# Changes at the interface of a minibinder and a DUF2190 family protein

The target was a DUF2190 family protein from a Candidatus Bathyarchaeota archaeon.

Target sequence: MVEAVGWDMYDPRLSIKATVAALGAQTAAAFTIDIGDCCYIDGNGEIQVSETTEDKCHGCALMAATGGDELVLITHGRLKMVTAQTPGSDVKSPHAGADVGQPPDDGGGGQVVGFAVEEYLIVVNISATSTA

Starting binder sequence: RKEPDFVFGNGQVYSFTELLEYAKEKAGDLENISKEDFVKYASELTYEIVKQQDDDLFEYLDIENIVKPLFAYLYNIYLN

Structure prediction before any mutation:
């Protein structure tokens, strides 16, 4: 679980603002997004939480949200984490069965989505998929 | 289908439509734009805006692996 950090604790350079989908792509059910969660833009232009190793990450959620909300995903910039990371380590998106619906961390098993510059500070540097 | 907005650290906000119009004008093709031209010009604008932040993070912005694939993906959703 990621606790909310103060607004002064993130410093975006590039972000995507979009509407959260009403239903999850995997479950066909309503879902929630917690601050810091890895998310992607789906084929309808709406935000989904990244839930599987096959899901891409297009950004990390800057606030908690649910279906129908507008939400900002940080794609490049800084994010202060409430969970300690090892400086110099890659941080990775979650994958199914371990860290579904979680922010990136150095223990993740998915896509590299950034790196830790300090124990509680990461640079978000997220590659995007080139296909729909 | 909803359009994302692109929000930059300097406070500028561009809708997908605004980026599309910018790229069409730069390419000189106001009716149709190729994927290659859209990705090129949208990425160049993004690069220049992020560069204005003038800090150590700009060195890590990877146009080829972060910005261009994002715009190519969005082109396929909205223009393909």
């Amino acid at each position: 679980m990621v606790e909310a950090v103060g607004w002064d604790m993130y410093d975006p350079r590039l972000s995507i603002k979009a509407t959260v989908a009403a239903l999850g792509a995997q479950t066909a059910a309503a879902f929630t997004i917690d601050i810091g969660d890895c998310c992607y833009i789906d084929g309808n232009g709406e935000i989904q939480v990244s839930e599987t190793t096959e899901d891409k990450c297009h950004g990390c959620a800057l606030m908690a949200a649910t279906g129908g909300d507008e939400l900002v995903l940080i794609t490049h910039g800084r994010l202060k984490m409430v969970t300690a990371q090892t400086p110099g380590s890659d941080v990775k998106s979650p994958h199914a069965g371990a860290d579904v619906g979680q922010p990136p961390d150095d223990g993740g098993g998915g896509q590299v989505v950034g790196f830790a510059v300090e124990e509680y500070l990461i640079v978000v540097n997220i590659s995007a998929t080139s296909t729909a | 289908r909803k359009e994302p907005d692109f929000v930059f650290g300097n406070g500028q906000v561009y809708s997908f439509t605004e980026l599309l119009e910018y790229a069409k004008e730069k390419a000189g093709d106001l009716e149709n734009i190729s994927k290659e031209d859209f990705v090129k010009y949208a990425s160049e604008l993004t690069y220049e805006i992020v560069k204005q932040q003038d800090d150590d993070l700009f060195e890590y912005l990877d146009i080829e692996n972060i910005v261009k694939p994002l715009f190519a993906y969005l082109y396929n959703i909205y223009l393909n």

Nothing was measured in an assay; every structure and every effect on binding was predicted by a model.

## Helix 4 and the paired strands

The first variant combined the binder changes G9D, Q53E and L70Q, and its predicted affinity fell sharply. In the starting binder, G9 formed a backbone hydrogen bond with target R13, Q53 lay against that arginine, and L70 in helix 4 rested on target I16. The variant could not be placed reliably. A polar glutamine may have suited the hydrophobic I16 poorly, but any of the changes could have been responsible. The starting design remained the parent sequence, meaning the best design so far, which was replaced only when a variant surpassed it.

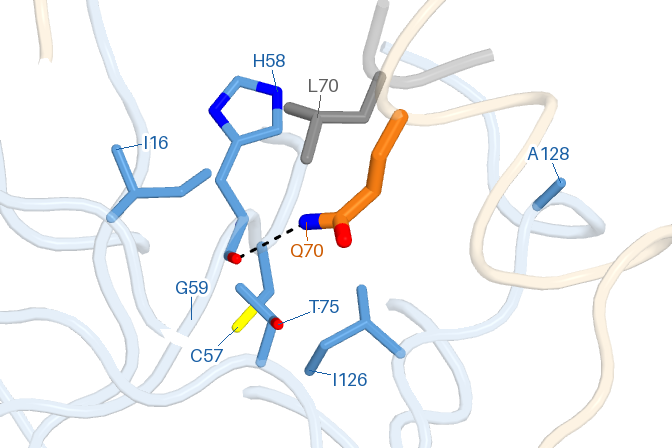
L70Q near target I16, H58 and I126, with the old side chain gray, the new one orange and target residues blue. Dashes in these pictures mark polar contacts in a single prediction; only those that persist from model to model count as bonds in the text.

D5E with T46S left predicted affinity about the same. In binder strand 1, E5 kept the backbone hydrogen bond to target K17 but lost the aspartate's packing and salt bridge. In helix 2, the smaller S46 no longer touched target L14 steadily. New contacts from binder I63 and I66 to target H76 may have compensated.

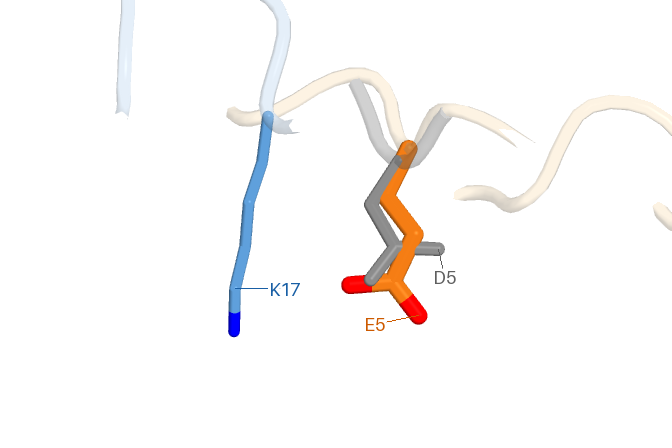
D5E beside target K17.

Pairing D5Q with I77L made no appreciable difference to predicted affinity. The uncharged Q5 retained only the backbone bond to target K17, again suggesting that the salt bridge was dispensable. In helix 4, L77 preserved the isoleucine's hydrophobic character and its contact with target G43, and also reached target D42.

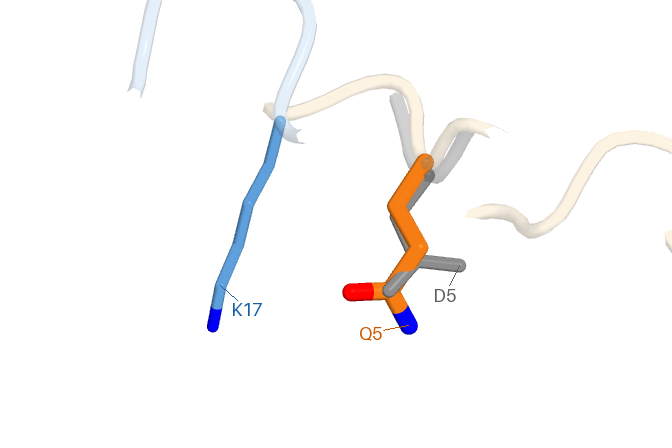
D5Q beside target K17.

The variant carrying D5E, L30E and E36D was about as good a predicted binder as the parent sequence. This time E5 held both the backbone bond and the salt bridge to target K17. Binder positions 30 and 36 had no lasting contact with the target before or after, which probably explains their tolerance.

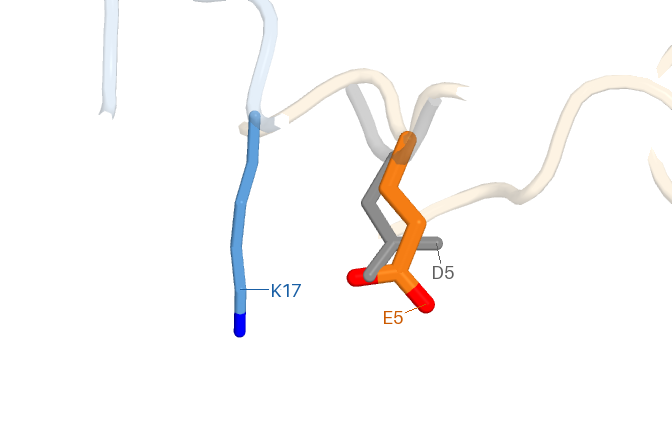
The D5E change and target K17.

V7N and I66T together were predicted to destabilize the complex. N7 kept the valine's backbone bond to target S15, while T66 in helix 4 touched target I126 and S127 instead of N125 and I126. The bond from binder G9 to target R13 disappeared, as did the salt bridge to target K17. Asparagine favors strands less than valine does, so it may have loosened the pairing, although I66T could also have contributed.

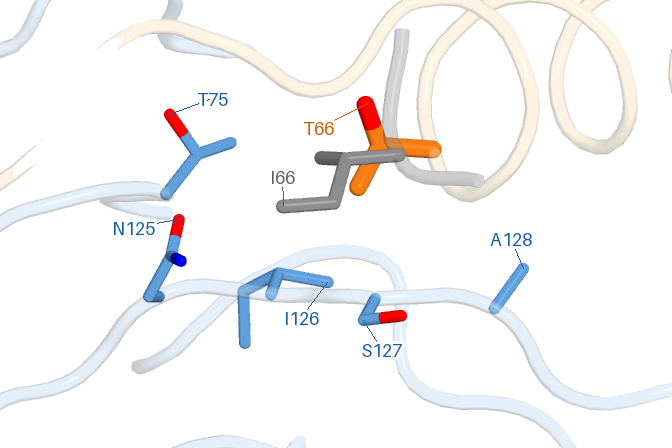
I66T among target N125, I126 and S127.

## The N-terminus and the middle helices

With R1K and T46V, predicted affinity increased, and this variant became the parent sequence. The contacts did not explain the gain: K1 lay against target N44 and V46 against target L14, just as their predecessors had. Valine replaces threonine's hydroxyl with a methyl group, plausibly a better neighbor for leucine, but neither change was tested alone.

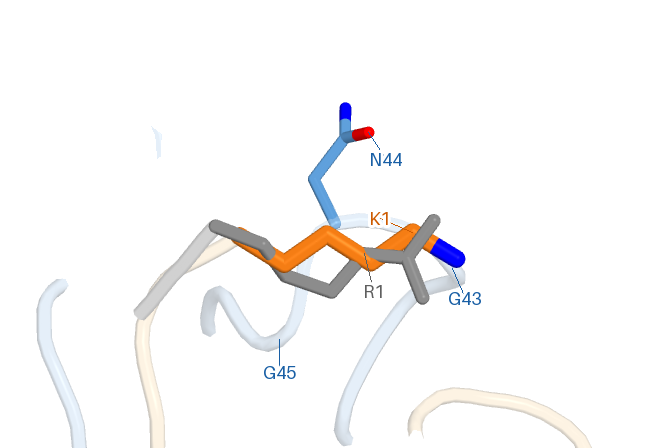
R1K next to target G43, N44 and G45.

The combination of D5Q, Y60W and I77N was expected to reduce affinity greatly. Q5 again kept only its backbone bond to target K17. In helix 3, Y60 had rested on target F115, whereas the bulkier W60 met target V123 and hydrogen-bonded to target N125. N77 still touched target G43, but binder V46 lost target L14. Since D5Q had been tolerated earlier, the larger ring or the polar N77 seemed the likelier cause.

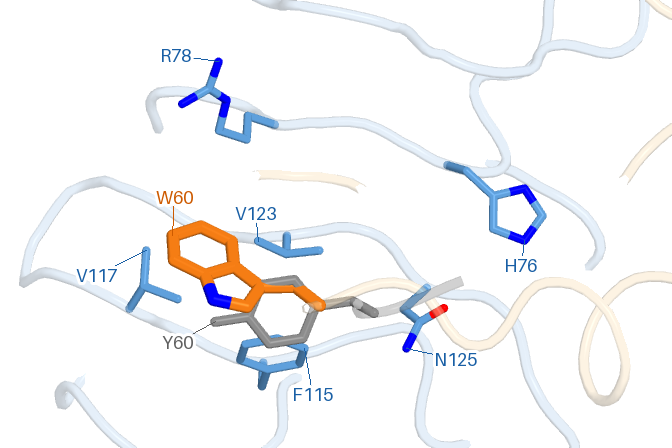
Y60W with target F115, V123 and N125.

D5E plus D54E gave a poorer predicted binder. E5 gave up its packing and salt bridge with target K17, and loop position 54 had no steady partner in either form. Elsewhere, binder V50 left target R13, and binder N65 lost its backbone bond to target A128. Given the earlier tolerance of D5E, an indirect effect of E54 was plausible.

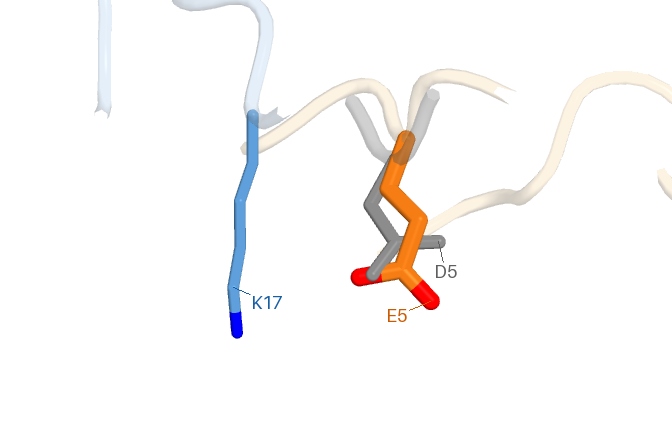
Target K17 alongside the D5E change.

K1H, Q53Y and D56Y were predicted to destabilize the complex severely. In the parent sequence, K1 touched target N44, Q53 lay along target R13, and D56 grazed target R78. No dependable binding arrangement emerged for the variant. Adding bulky rings and removing a negative charge near these arginines may have disrupted the fit.

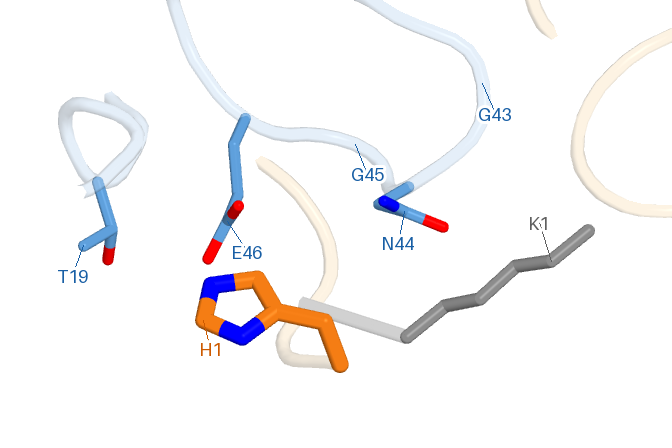
K1H near target T19, N44 and E46.

## Strand 1 and the loops along the target strand

After D5W, V7L and I77R, predicted affinity dropped steeply. Binder D5 and V7 had paired through their backbones with target K17 and S15, and I77 had covered target G43. The variant's position on the target was uncertain, so its contacts could not be read. Larger side chains on the pairing strand, or a charge at position 77, were possible causes.

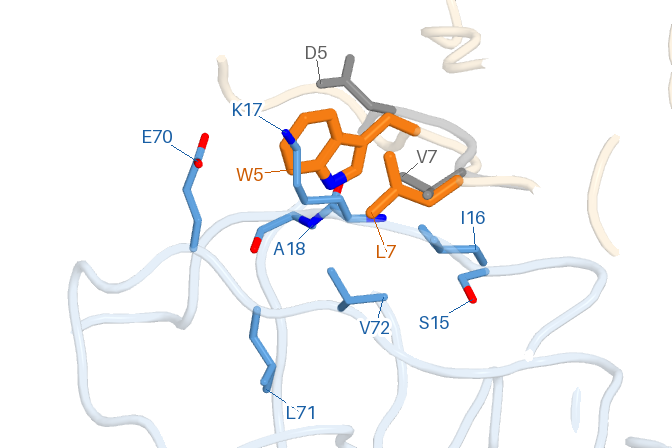
V7L and D5W near target S15, I16 and K17, with the variant laid onto the parent sequence's pose.

P4I with D5E had essentially no effect on predicted affinity. Binder P4 had only brushed the target, whereas I4 settled against target I16, A18 and G45. E5 kept the backbone bond and salt bridge to target K17, while binder V50 lost target R13. Fuller packing in one place thus brought no net gain, and neither change was retained from this variant.

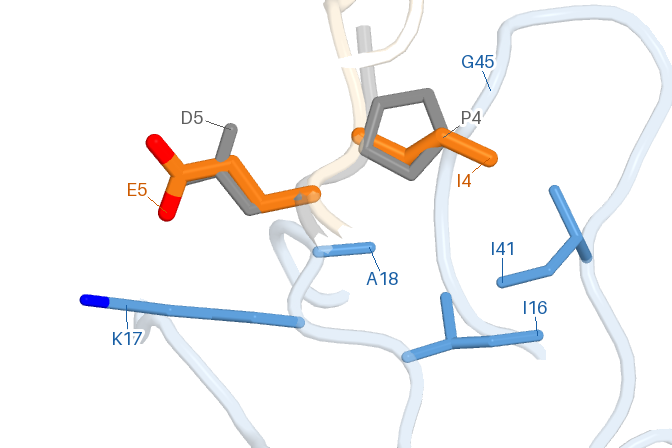
P4I and D5E with target I16, K17, A18 and G45.

D5G, Q53H and P69R produced a much poorer predicted binder. G5 preserved only the backbone bond to target K17, while H53 and R69 still met target R13 and A128, respectively. Binder V50 lost target R13, and binder N65 lost its bond to target A128. These shifts hardly explained so large a decline, though a flexible glycine in the strand and the removal of a rigid proline may have unsettled the backbone.

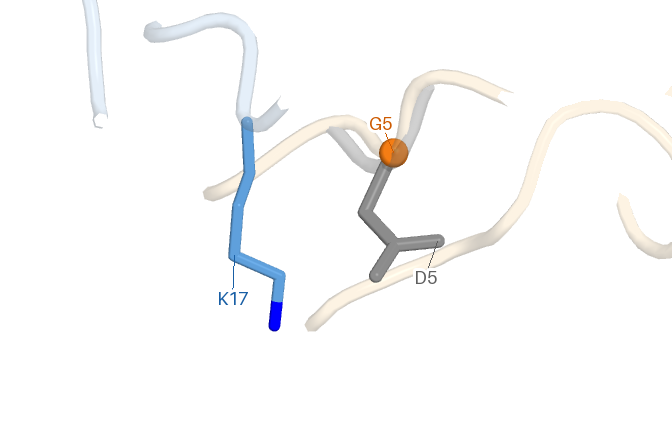
D5G beside target K17.

The changes D5E, Q52E and Q53Y were expected to reduce affinity substantially. E5 kept all of the aspartate's interactions with target K17, and position 52 still had no stable partner. Y53, however, hydrogen-bonded to the backbone of target R13 instead of packing against the residue. Binder V46, V50 and Y60 lost target L14, R13 and F115, respectively, suggesting that the tyrosine may have displaced the neighboring helices.

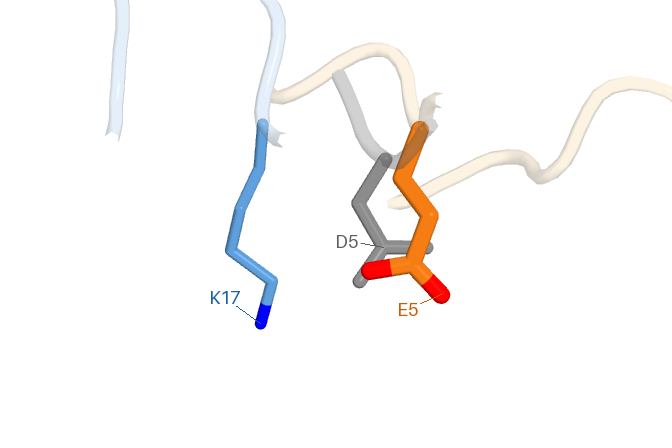
D5E shown with target K17.

V7D, G9Q and L61H caused a large decrease in predicted affinity. Binder V7 and G9 had made backbone bonds to target S15 and R13, and L61 had leaned on target H76. The model found no convincing placement for the variant. Aspartate is a poor strand former, and glycine allows backbone angles that glutamine disfavors, so the pairing may have suffered along with the hydrophobic contact at position 61.

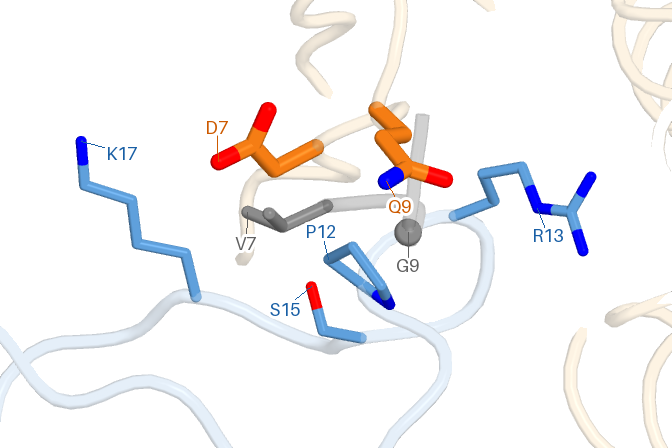
V7D and G9Q along target P12, R13, S15 and K17.

## The helical face and its edges

Together, V46M, V50D and I77R were predicted to destabilize the complex strongly. The helix 2 valines had rested on target L14 and R13, and I77 on target G43; their replacements could not be located with confidence. Although aspartate can pair with arginine, V50 had offered a nonpolar surface, and burying a charge there may have been costly. I77R had also appeared in an earlier steep decline.

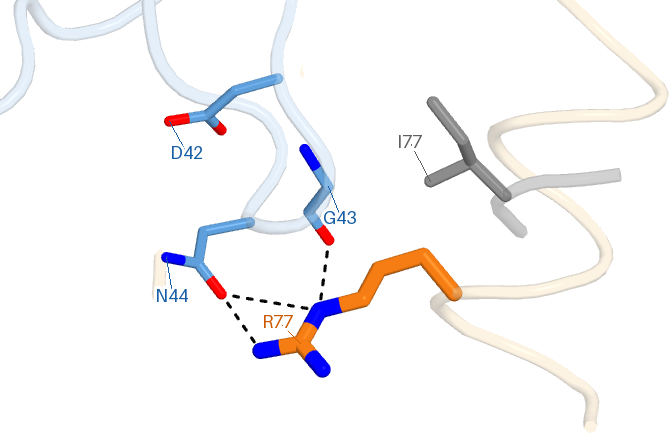
I77R near target D42, G43 and N44.

The variant with K2H, N65W and I77N was a far poorer predicted binder. H2 kept the backbone bond to target N44 but traded target T19 for packing and a hydrogen bond with target E46. W65 lost the backbone bond to target A128 and merely skimmed target S127, N77 scarcely reached target G43, and binder Q53 left target R13. Looser seating of helix 4 may have outweighed the new contacts.

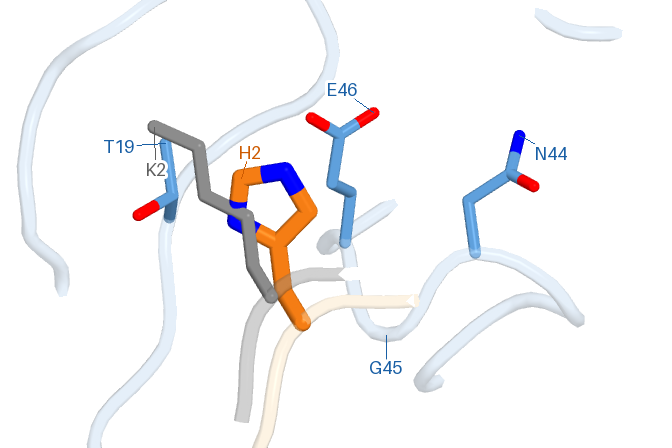
K2H among target T19, N44 and E46.

P4I, D54Q and I66K were expected to enhance affinity, and all were carried into the new parent sequence. I4 turned the proline's glancing contacts into packing against target A18 and G45, while position 54 remained without a steady partner. K66 lay against target N125 and S127 rather than N125 and I126. Binder Q53 gained a backbone hydrogen bond with target R13, and binder L61 reached target R13 and N125, although binder N65 lost its bond to target A128. Lysine's long chain and charged tip may have suited this polar patch. P4I had brought no gain alongside D5E, which pointed toward the other changes without isolating either.

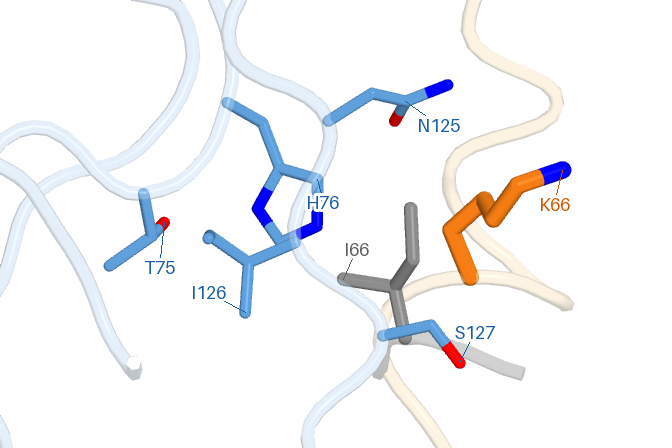
I66K with target H76, N125, I126 and S127.

When D5E, N10S and K66E were introduced, predicted affinity decreased. E5 held only the backbone bond to target K17, and position 10 made no persistent contact either way. E66 returned to target N125 and I126, and the contacts just gained by binder Q53 and L61 vanished. This was consistent with a preference for lysine at position 66, though no salt bridge from K66 accounted for it.

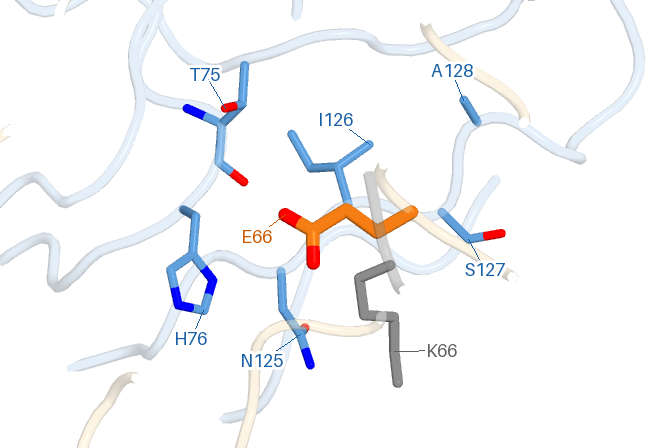
K66E near target N125, I126 and S127.

L57N with I63Q was predicted to destabilize the complex. Binder L57 had nestled among target R13, R78 and V123, but N57 only grazed R78. Q63 lost the isoleucine's contact with target H76. Both changes replaced hydrocarbon with polar amides, probably sacrificing useful packing, since even arginine and histidine offer surfaces for nonpolar side chains.

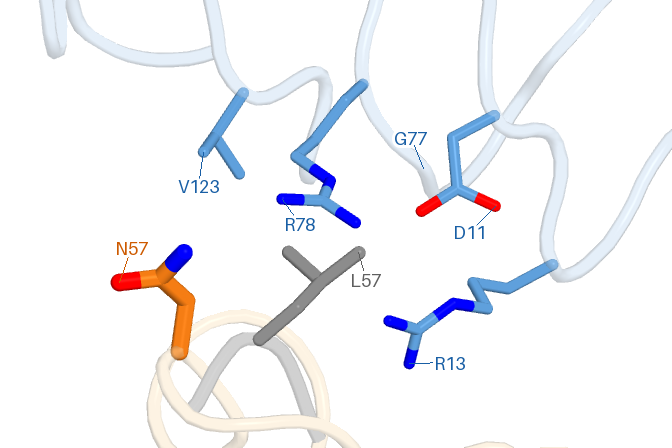
L57N among target R13, R78 and V123.

## The interface as a whole

The best design overall carried R1K, P4I, T46V, D54Q and I66K. It was a far better predicted binder than the starting design, and its interface was modelled with confidence.

Final binder sequence: KKEIDFVFGNGQVYSFTELLEYAKEKAGDLENISKEDFVKYASELVYEIVKQQQDDLFEYLDIENKVKPLFAYLYNIYLN

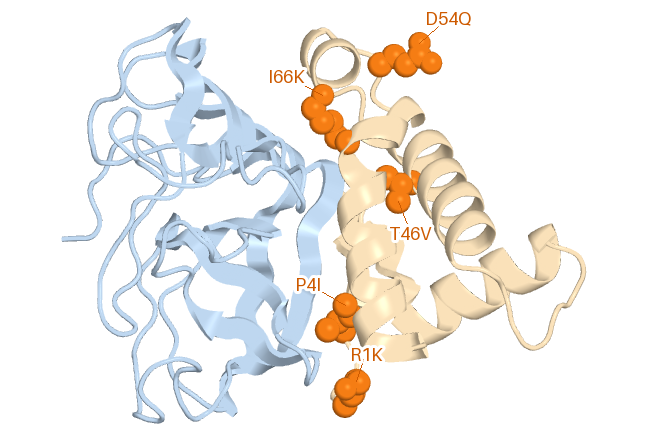
The whole final complex, with the target pale blue, the binder pale orange and side chains that differ from the start as orange spheres.

The predictions favored a binder whose D5, V7 and G9 paired through the backbone with target K17, S15 and R13, while binder F6 and F8 covered target I16 and L14. Position 5 accepted glutamate or glutamine in some variants, so its salt bridge appeared optional. Every variant that replaced V7 or G9 fared worse.

On the helices, the predictions favored aliphatic side chains: V46 on target L14, V50 on target R13, L57 among target R13, R78 and V123, L61 and I63 on target H76, L70 on target I16, and isoleucine or leucine at position 77 over target G43. Around these, they favored K1 beside target N44, Q53 against target R13, and K66 along target N125 and S127.

Because changes always came in groups, preferences at single positions remained inferences. With that limit, the predictions argued against polar or charged replacements at binder positions 50, 57, 61, 63, 70 and 77, against glutamate or aromatic rings at 53, and against tryptophan at 60 or 65.